User: A tyrosine on a target helix has several binder side chains gathered around it. The target is a GntR family DNA-binding transcriptional regulator from Micromonospora, and the binder is a 64-residue minibinder.

Target sequence: MATAIAREGSTEQASGASRVAAVLRRRMMEGQLKSGEFLREARLVEDLSVSRNTLREGFRLLTQERLVVYEANRGVRVRTLGPDDVHDIYQMRRVLELGAIENAGPSLTEPGMLAQVDAAVRDGYAYAYRGMWSAVGTANMEFHVAIVRLAGSERLTVAAESLLTEMRLAFGAVEDLQPFHEPYLETNERISELLRAGDTGQASREMAVYLERAQRQLLAATTP

Starting binder: MTRNEHIPSRFIRHMLAVGAWLRVNPGNVDPEDVAARALREHLGFTPAEARQAVAEELARMARE

Here is the predicted structure of the unmutated complex.
Amino acid sequence: MATAIAREGSTEQASGASRVAAVLRRRMMEGQLKSGEFLREARLVEDLSVSRNTLREGFRLLTQERLVVYEANRGVRVRTLGPDDVHDIYQMRRVLELGAIENAGPSLTEPGMLAQVDAAVRDGYAYAYRGMWSAVGTANMEFHVAIVRLAGSERLTVAAESLLTEMRLAFGAVEDLQPFHEPYLETNERISELLRAGDTGQASREMAVYLERAQRQLLAATTP
Amino acid sequence: MTRNEHIPSRFIRHMLAVGAWLRVNPGNVDPEDVAARALREHLGFTPAEARQAVAEELARMARE
Repeated sequence: MATAIAREGSTEQASGASRVAAVLRRRMMEGQLKSGEFLREARLVEDLSVSRNTLREGFRLLTQERLVVYEANRGVRVRTLGPDDVHDIYQMRRVLELGAIENAGPSLTEPGMLAQVDAAVRDGYAYAYRGMWSAVGTANMEFHVAIVRLAGSERLTVAAESLLTEMRLAFGAVEDLQPFHEPYLETNERISELLRAGDTGQASREMAVYLERAQRQLLAATTP
Repeated sequence: MTRNEHIPSRFIRHMLAVGAWLRVNPGNVDPEDVAARALREHLGFTPAEARQAVAEELARMARE
């Protein structure tokens, strides 16, 4: 009883700050919170139905993930990424995503593991059909997280979610998202086909080409 | 095929492939129903439009 009560109280507060971080991270990944945007504490307290202290603890979690920064006398702001950040992010993506594919054999037999990869491909095409290119970008990020999840490590999955959310911030200066997402719809589909066929070698090679192309395109858009 | 027809075509082929894979694991899945349902749920097709689009895509695939 005493242990359960203490656990519930600690779980509720930790859950509150973690929920704040998860909601705001999702808004960044979906493009609803943009690079450079200041977070309005009073509005977020109301919107998320949390205490001011819980909200600020959520901000601390996001700071540790490199998603927000505190600016003295101005508050908390969504980070703005430069070319060095993009380069570093893509180095980590190569390790995580190519490694996950190359080691996915055991995960490919798990019920439902490929369902998330397949759903991301489906959603990408559905949003593209409706012309919703920001949502296509979100589906693309979910595709890459689903790829890392094939490694079977929750720690890797959490790292990938944070990393790809941070990378999403680099699109904050891009006005026309269609050229950045449309060319990859068929590549994502082809990688999903290769994974269903068990051809992790070719899937990894296709992903490596993908990441090289995507990095060059994004760097060109973020360099003055 | 025009660009406006390309996305539904890729979507249908993807969902047919997913359905075929699900039919093997765990079985008792009709890939045409998977694709038609996905068209209704995600692209807003009516039931009749979804069945017709799937049938037309299958006919195109058979000619390839």

Which tyrosine is it?

Expert: It is the target's Tyr129, touched by the binder's Ile7, Pro8, Leu43 and Phe45. All structures and binding effects here are computed, not measured. Each round mutates the binder and is compared with the parent sequence, the best design so far.

User: What does H14K do?

Expert: His14, in the binder's first helix, hydrogen-bonds to the backbone of target Asp118 and lies against Asp118, Val121, Arg122 and Glu189. The mutant is predicted to bind far worse, with no reliable placement on the target. A flexible lysine probably cannot reproduce the ring's fit.

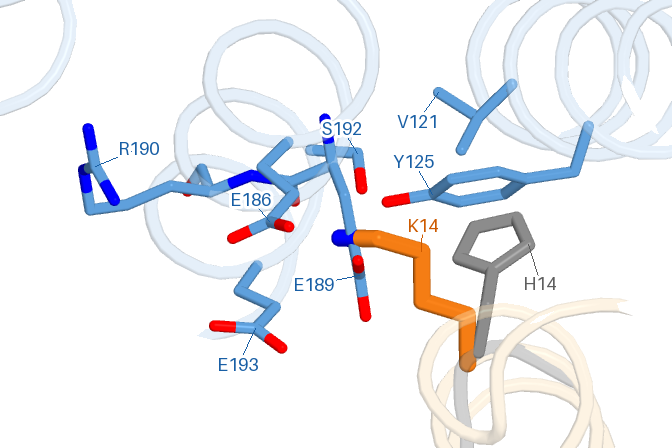
H14K overlaid on the parent pose near Val121 and Glu189, with the old side chain gray, the new one orange and target residues blue. These views use one predicted model apiece and draw its polar contacts as dashes; the discussion ignores those that don't recur across predictions.

User: And R10K, in the same helix?

Expert: Arg10 rests on target Tyr125 and forms a salt bridge with Glu189. Lysine ranks worse. It still meets Tyr125 but pairs with Glu186 instead, while binder Ile7 loses target Ala128. Contact with Glu189 may matter more than charge alone.

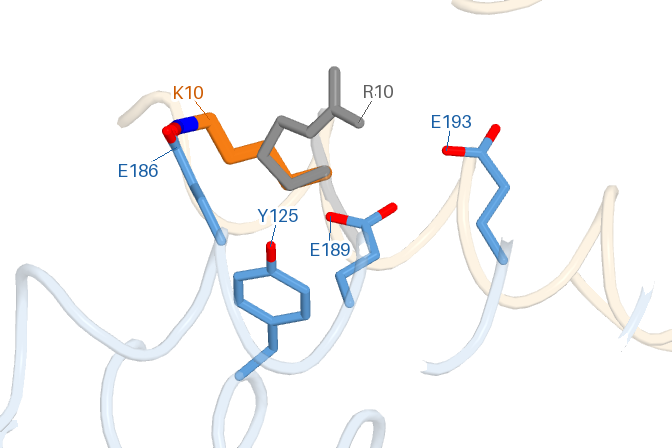
R10K with target Tyr125, Glu186 and Glu189.

User: What about V18R?

Expert: Val18, further along, touches target Asp118. Predicted binding is about the same. Arginine adds a salt bridge to Asp118, perhaps offset by the cost of immobilizing a long side chain. Valine stays.

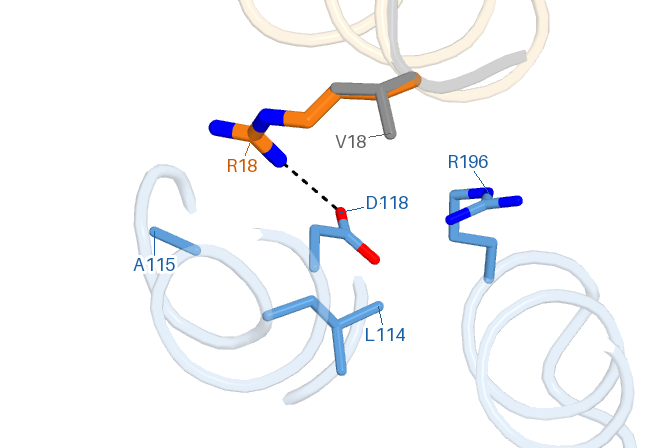
V18R with target Leu114, Asp118 and Arg196.

User: How does I7L+M15H fare?

Expert: Both sit in the first helix, Ile7 against target Tyr125, Ala128 and Tyr129, and Met15 against Arg122. The pair is expected to hurt greatly, and no dependable pose emerges. Altered shape at 7 or added polarity at 15 could be responsible.

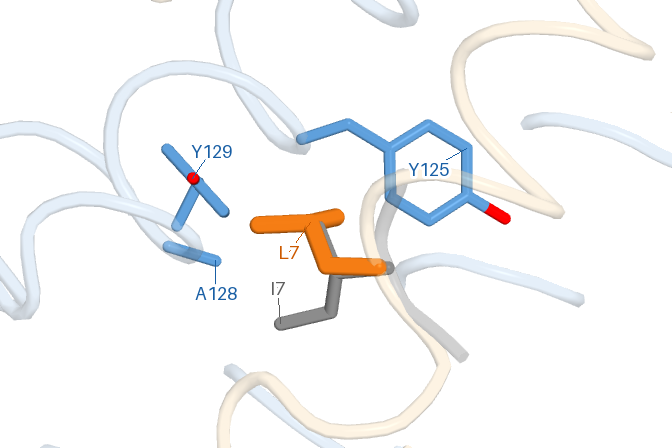
I7L overlaid on the parent pose, with target Tyr125, Ala128 and Tyr129.

User: And R3A+R10Y?

Expert: Arg3, early in the first helix, pairs with target Glu182, while Arg10 meets Tyr125 and Glu189. This variant ranks far worse, and its position on the target is uncertain. Removing both charges beside an acidic patch may be costly, as may tyrosine's bulk.

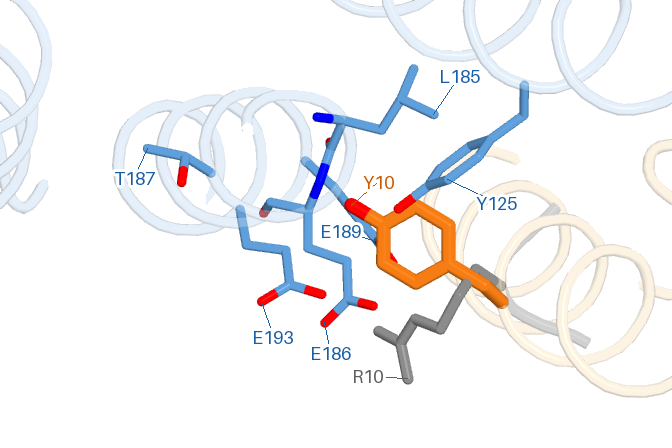
R10Y overlaid on the parent pose, with target Tyr125, Glu186 and Glu189.

User: What happens with L43V+F45Y?

Expert: Leu43, in the second helix, contacts target Ala126 and Tyr129, and Phe45, in the following loop, also touches Tyr129. Predicted binding is much worse, without a trustworthy pose. Valine's shorter reach or the added hydroxyl might disrupt this cluster, but neither is tested alone.

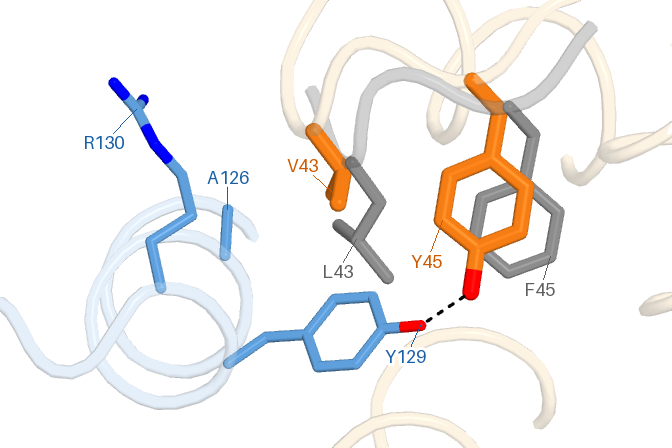
L43V+F45Y with target Ala126, Tyr129 and Arg130.

User: What does R10H give?

Expert: It replaces the arginine lying on target Tyr125 and paired with Glu189. The ranking is essentially unchanged. Histidine keeps Tyr125 and hydrogen-bonds to both Glu186 and Glu189, which supports the idea that reaching Glu189 counts. Arginine remains.

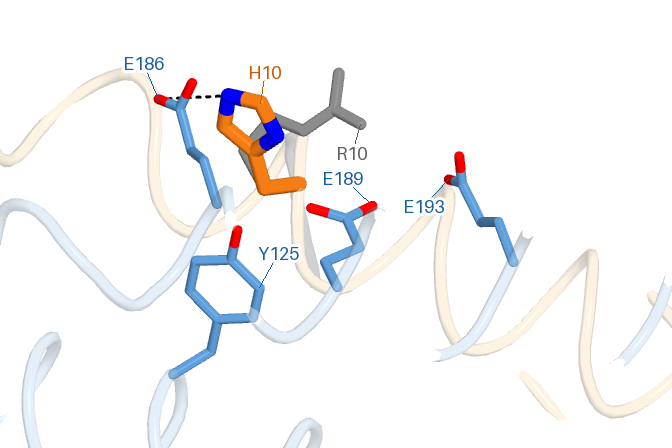
R10H with target Tyr125, Glu186 and Glu189.

User: What about P8A?

Expert: Pro8 sits in the first helix against target Tyr129. The mutant is predicted to bind better and becomes the parent sequence. Alanine touches the same tyrosine, so the contacts don't explain the gain. It may steady the helix by restoring the backbone NH that proline lacks.

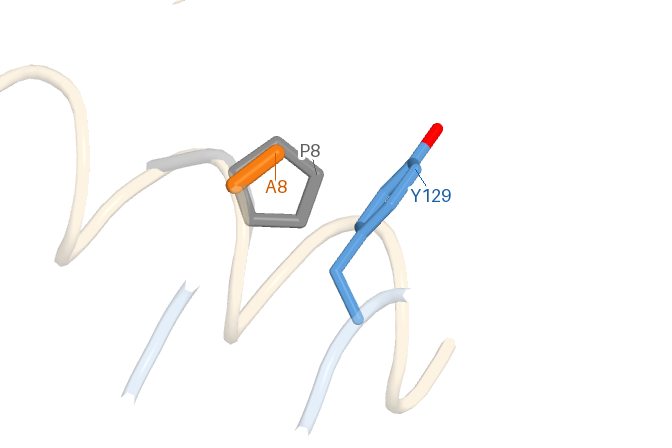
P8A with target Tyr129.

User: And W21Y?

Expert: Trp21, late in the first helix, leans on target Leu114 and Arg196. Tyrosine is expected to help and is carried forward. It gives up Leu114, keeps Arg196 and hydrogen-bonds to the backbone of Leu108. That bond or the smaller ring may suit this edge of the site.

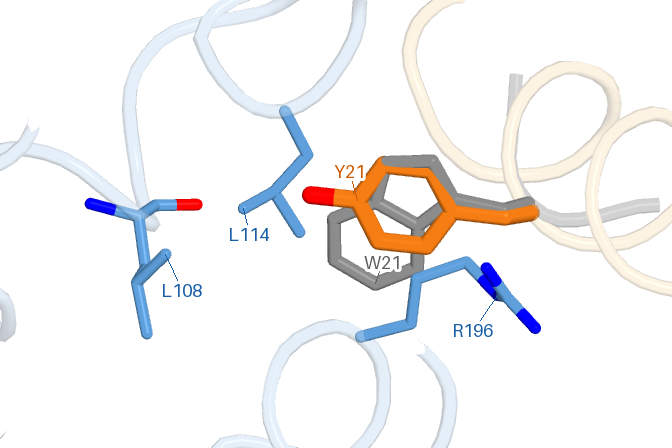
W21Y with target Leu108, Leu114 and Arg196.

User: How about R3H+Y21F?

Expert: Arg3 now only grazes target Gln178 and Glu182, while Tyr21 meets Leu108 and Arg196. Together the mutations rank about level with the parent sequence and are dropped. His3 hydrogen-bonds to Glu182, and Phe21 trades the Leu108 bond for Leu114 contact. The hydroxyl may be dispensable, unless His3 masks its loss.

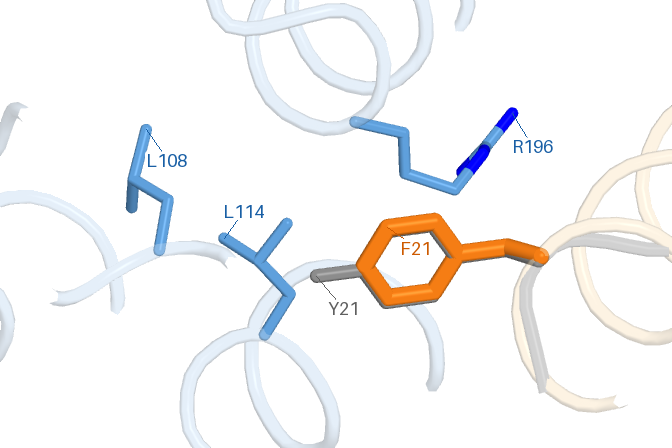
Y21F with target Leu108, Leu114 and Arg196.

User: What does A36R do?

Expert: Ala36, in the second helix, has no lasting contact with the target. Predicted binding hardly moves. Arginine finds no partner either, which probably explains why, and alanine stays.

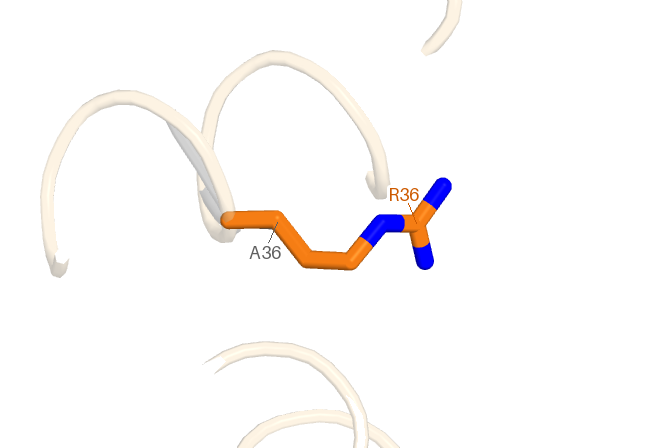
A36R, with no target residue near enough to draw.

User: And H6R?

Expert: His6, in the first helix, hydrogen-bonds to target Glu186. The mutation is expected to be neutral and is not kept. Arginine makes no stable contact, suggesting that the original bond contributes little.

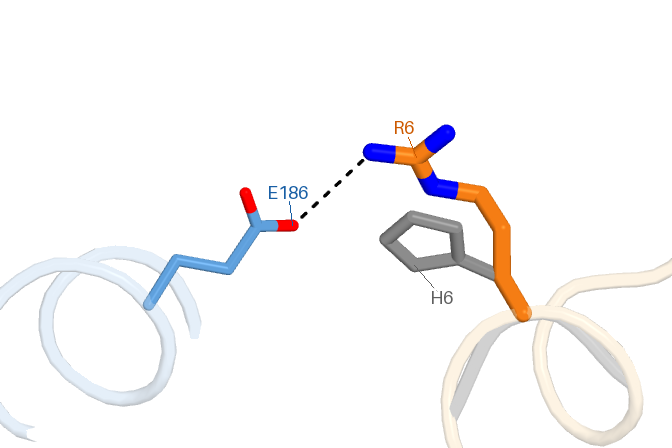
H6R with target Glu186.

User: What about F11Y?

Expert: Phe11, midway along that helix, nestles against target Arg122 and Tyr125. Tyrosine is predicted to bind far worse. It keeps both contacts and adds Ala126, while binder His42 loses its hydrogen bond to Arg122. The hydroxyl may crowd this spot or be buried without a partner.

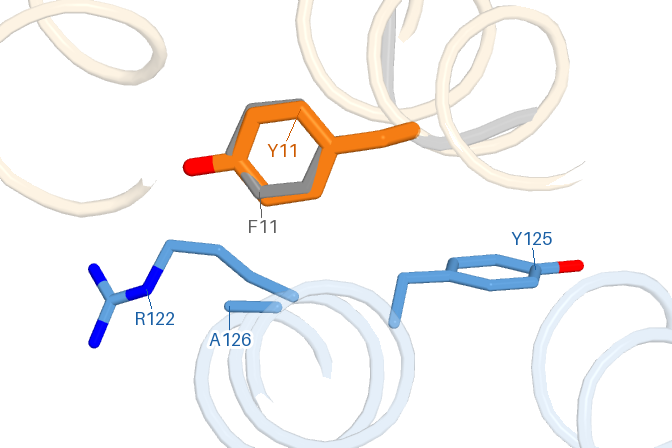
F11Y with target Arg122, Tyr125 and Ala126.

User: How does F45L fare?

Expert: The loop residue Phe45 touches target Tyr129. Leucine ranks much the same, despite having no consistent target contact, so the ring appears to add little. The parent sequence is unchanged.

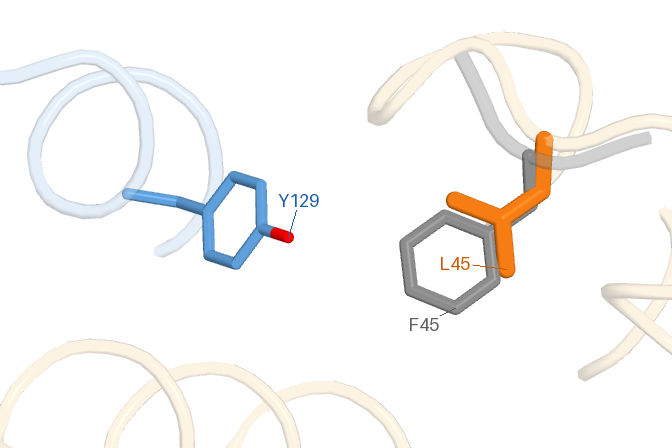
F45L with target Tyr129.

User: And D30T+H42F?

Expert: Asp30, in a loop, makes no regular target contact. His42, in the second helix, lies against target Arg122 and hydrogen-bonds to it. The pair ranks better and is kept. Thr30 stays clear of the target, and Phe42 contacts Arg122 without the bond, so losing that bond is unlikely by itself to explain F11Y. A phenyl ring may suit arginine's flat, charged end, but neither mutation is isolated.

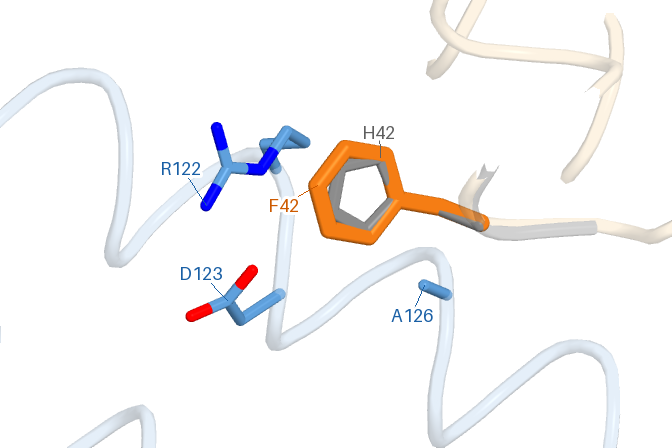
H42F with target Arg122, Asp123 and Ala126.

User: Which design is best overall?

Expert: It is P8A+W21Y+D30T+H42F, predicted to bind far better than the start, with a confidently modelled interface.

Final binder: MTRNEHIASRFIRHMLAVGAYLRVNPGNVTPEDVAARALREFLGFTPAEARQAVAEELARMARE

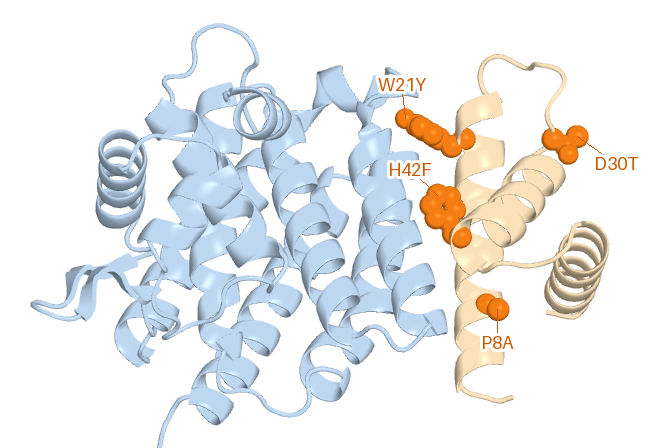
The final complex, with the target pale blue, the binder pale orange and mutated side chains as orange spheres.

User: What does this target want from a binder?

Expert: The predictions favor a helix laid along the target's Asp118 to Tyr129 stretch. At its center, binder position 11 prefers phenylalanine against Arg122 and Tyr125, and position 14 prefers histidine, bonded to the Asp118 backbone. Position 10 takes arginine or histidine, both of which reach Glu189. Alanine is favored over proline at 8, beside Tyr129, and tyrosine over tryptophan at 21, beside Arg196.

Nonpolar Ile7, Met15 and Leu43 are worth retaining, and Phe42 with Thr30 is favored, though all that evidence comes from paired mutations. Binder positions 6, 18, 36 and 45 tolerate the substitutions tried. The predictions argue against lysine at 10 or 14, tyrosine at 11, and the combinations I7L+M15H, R3A+R10Y and L43V+F45Y.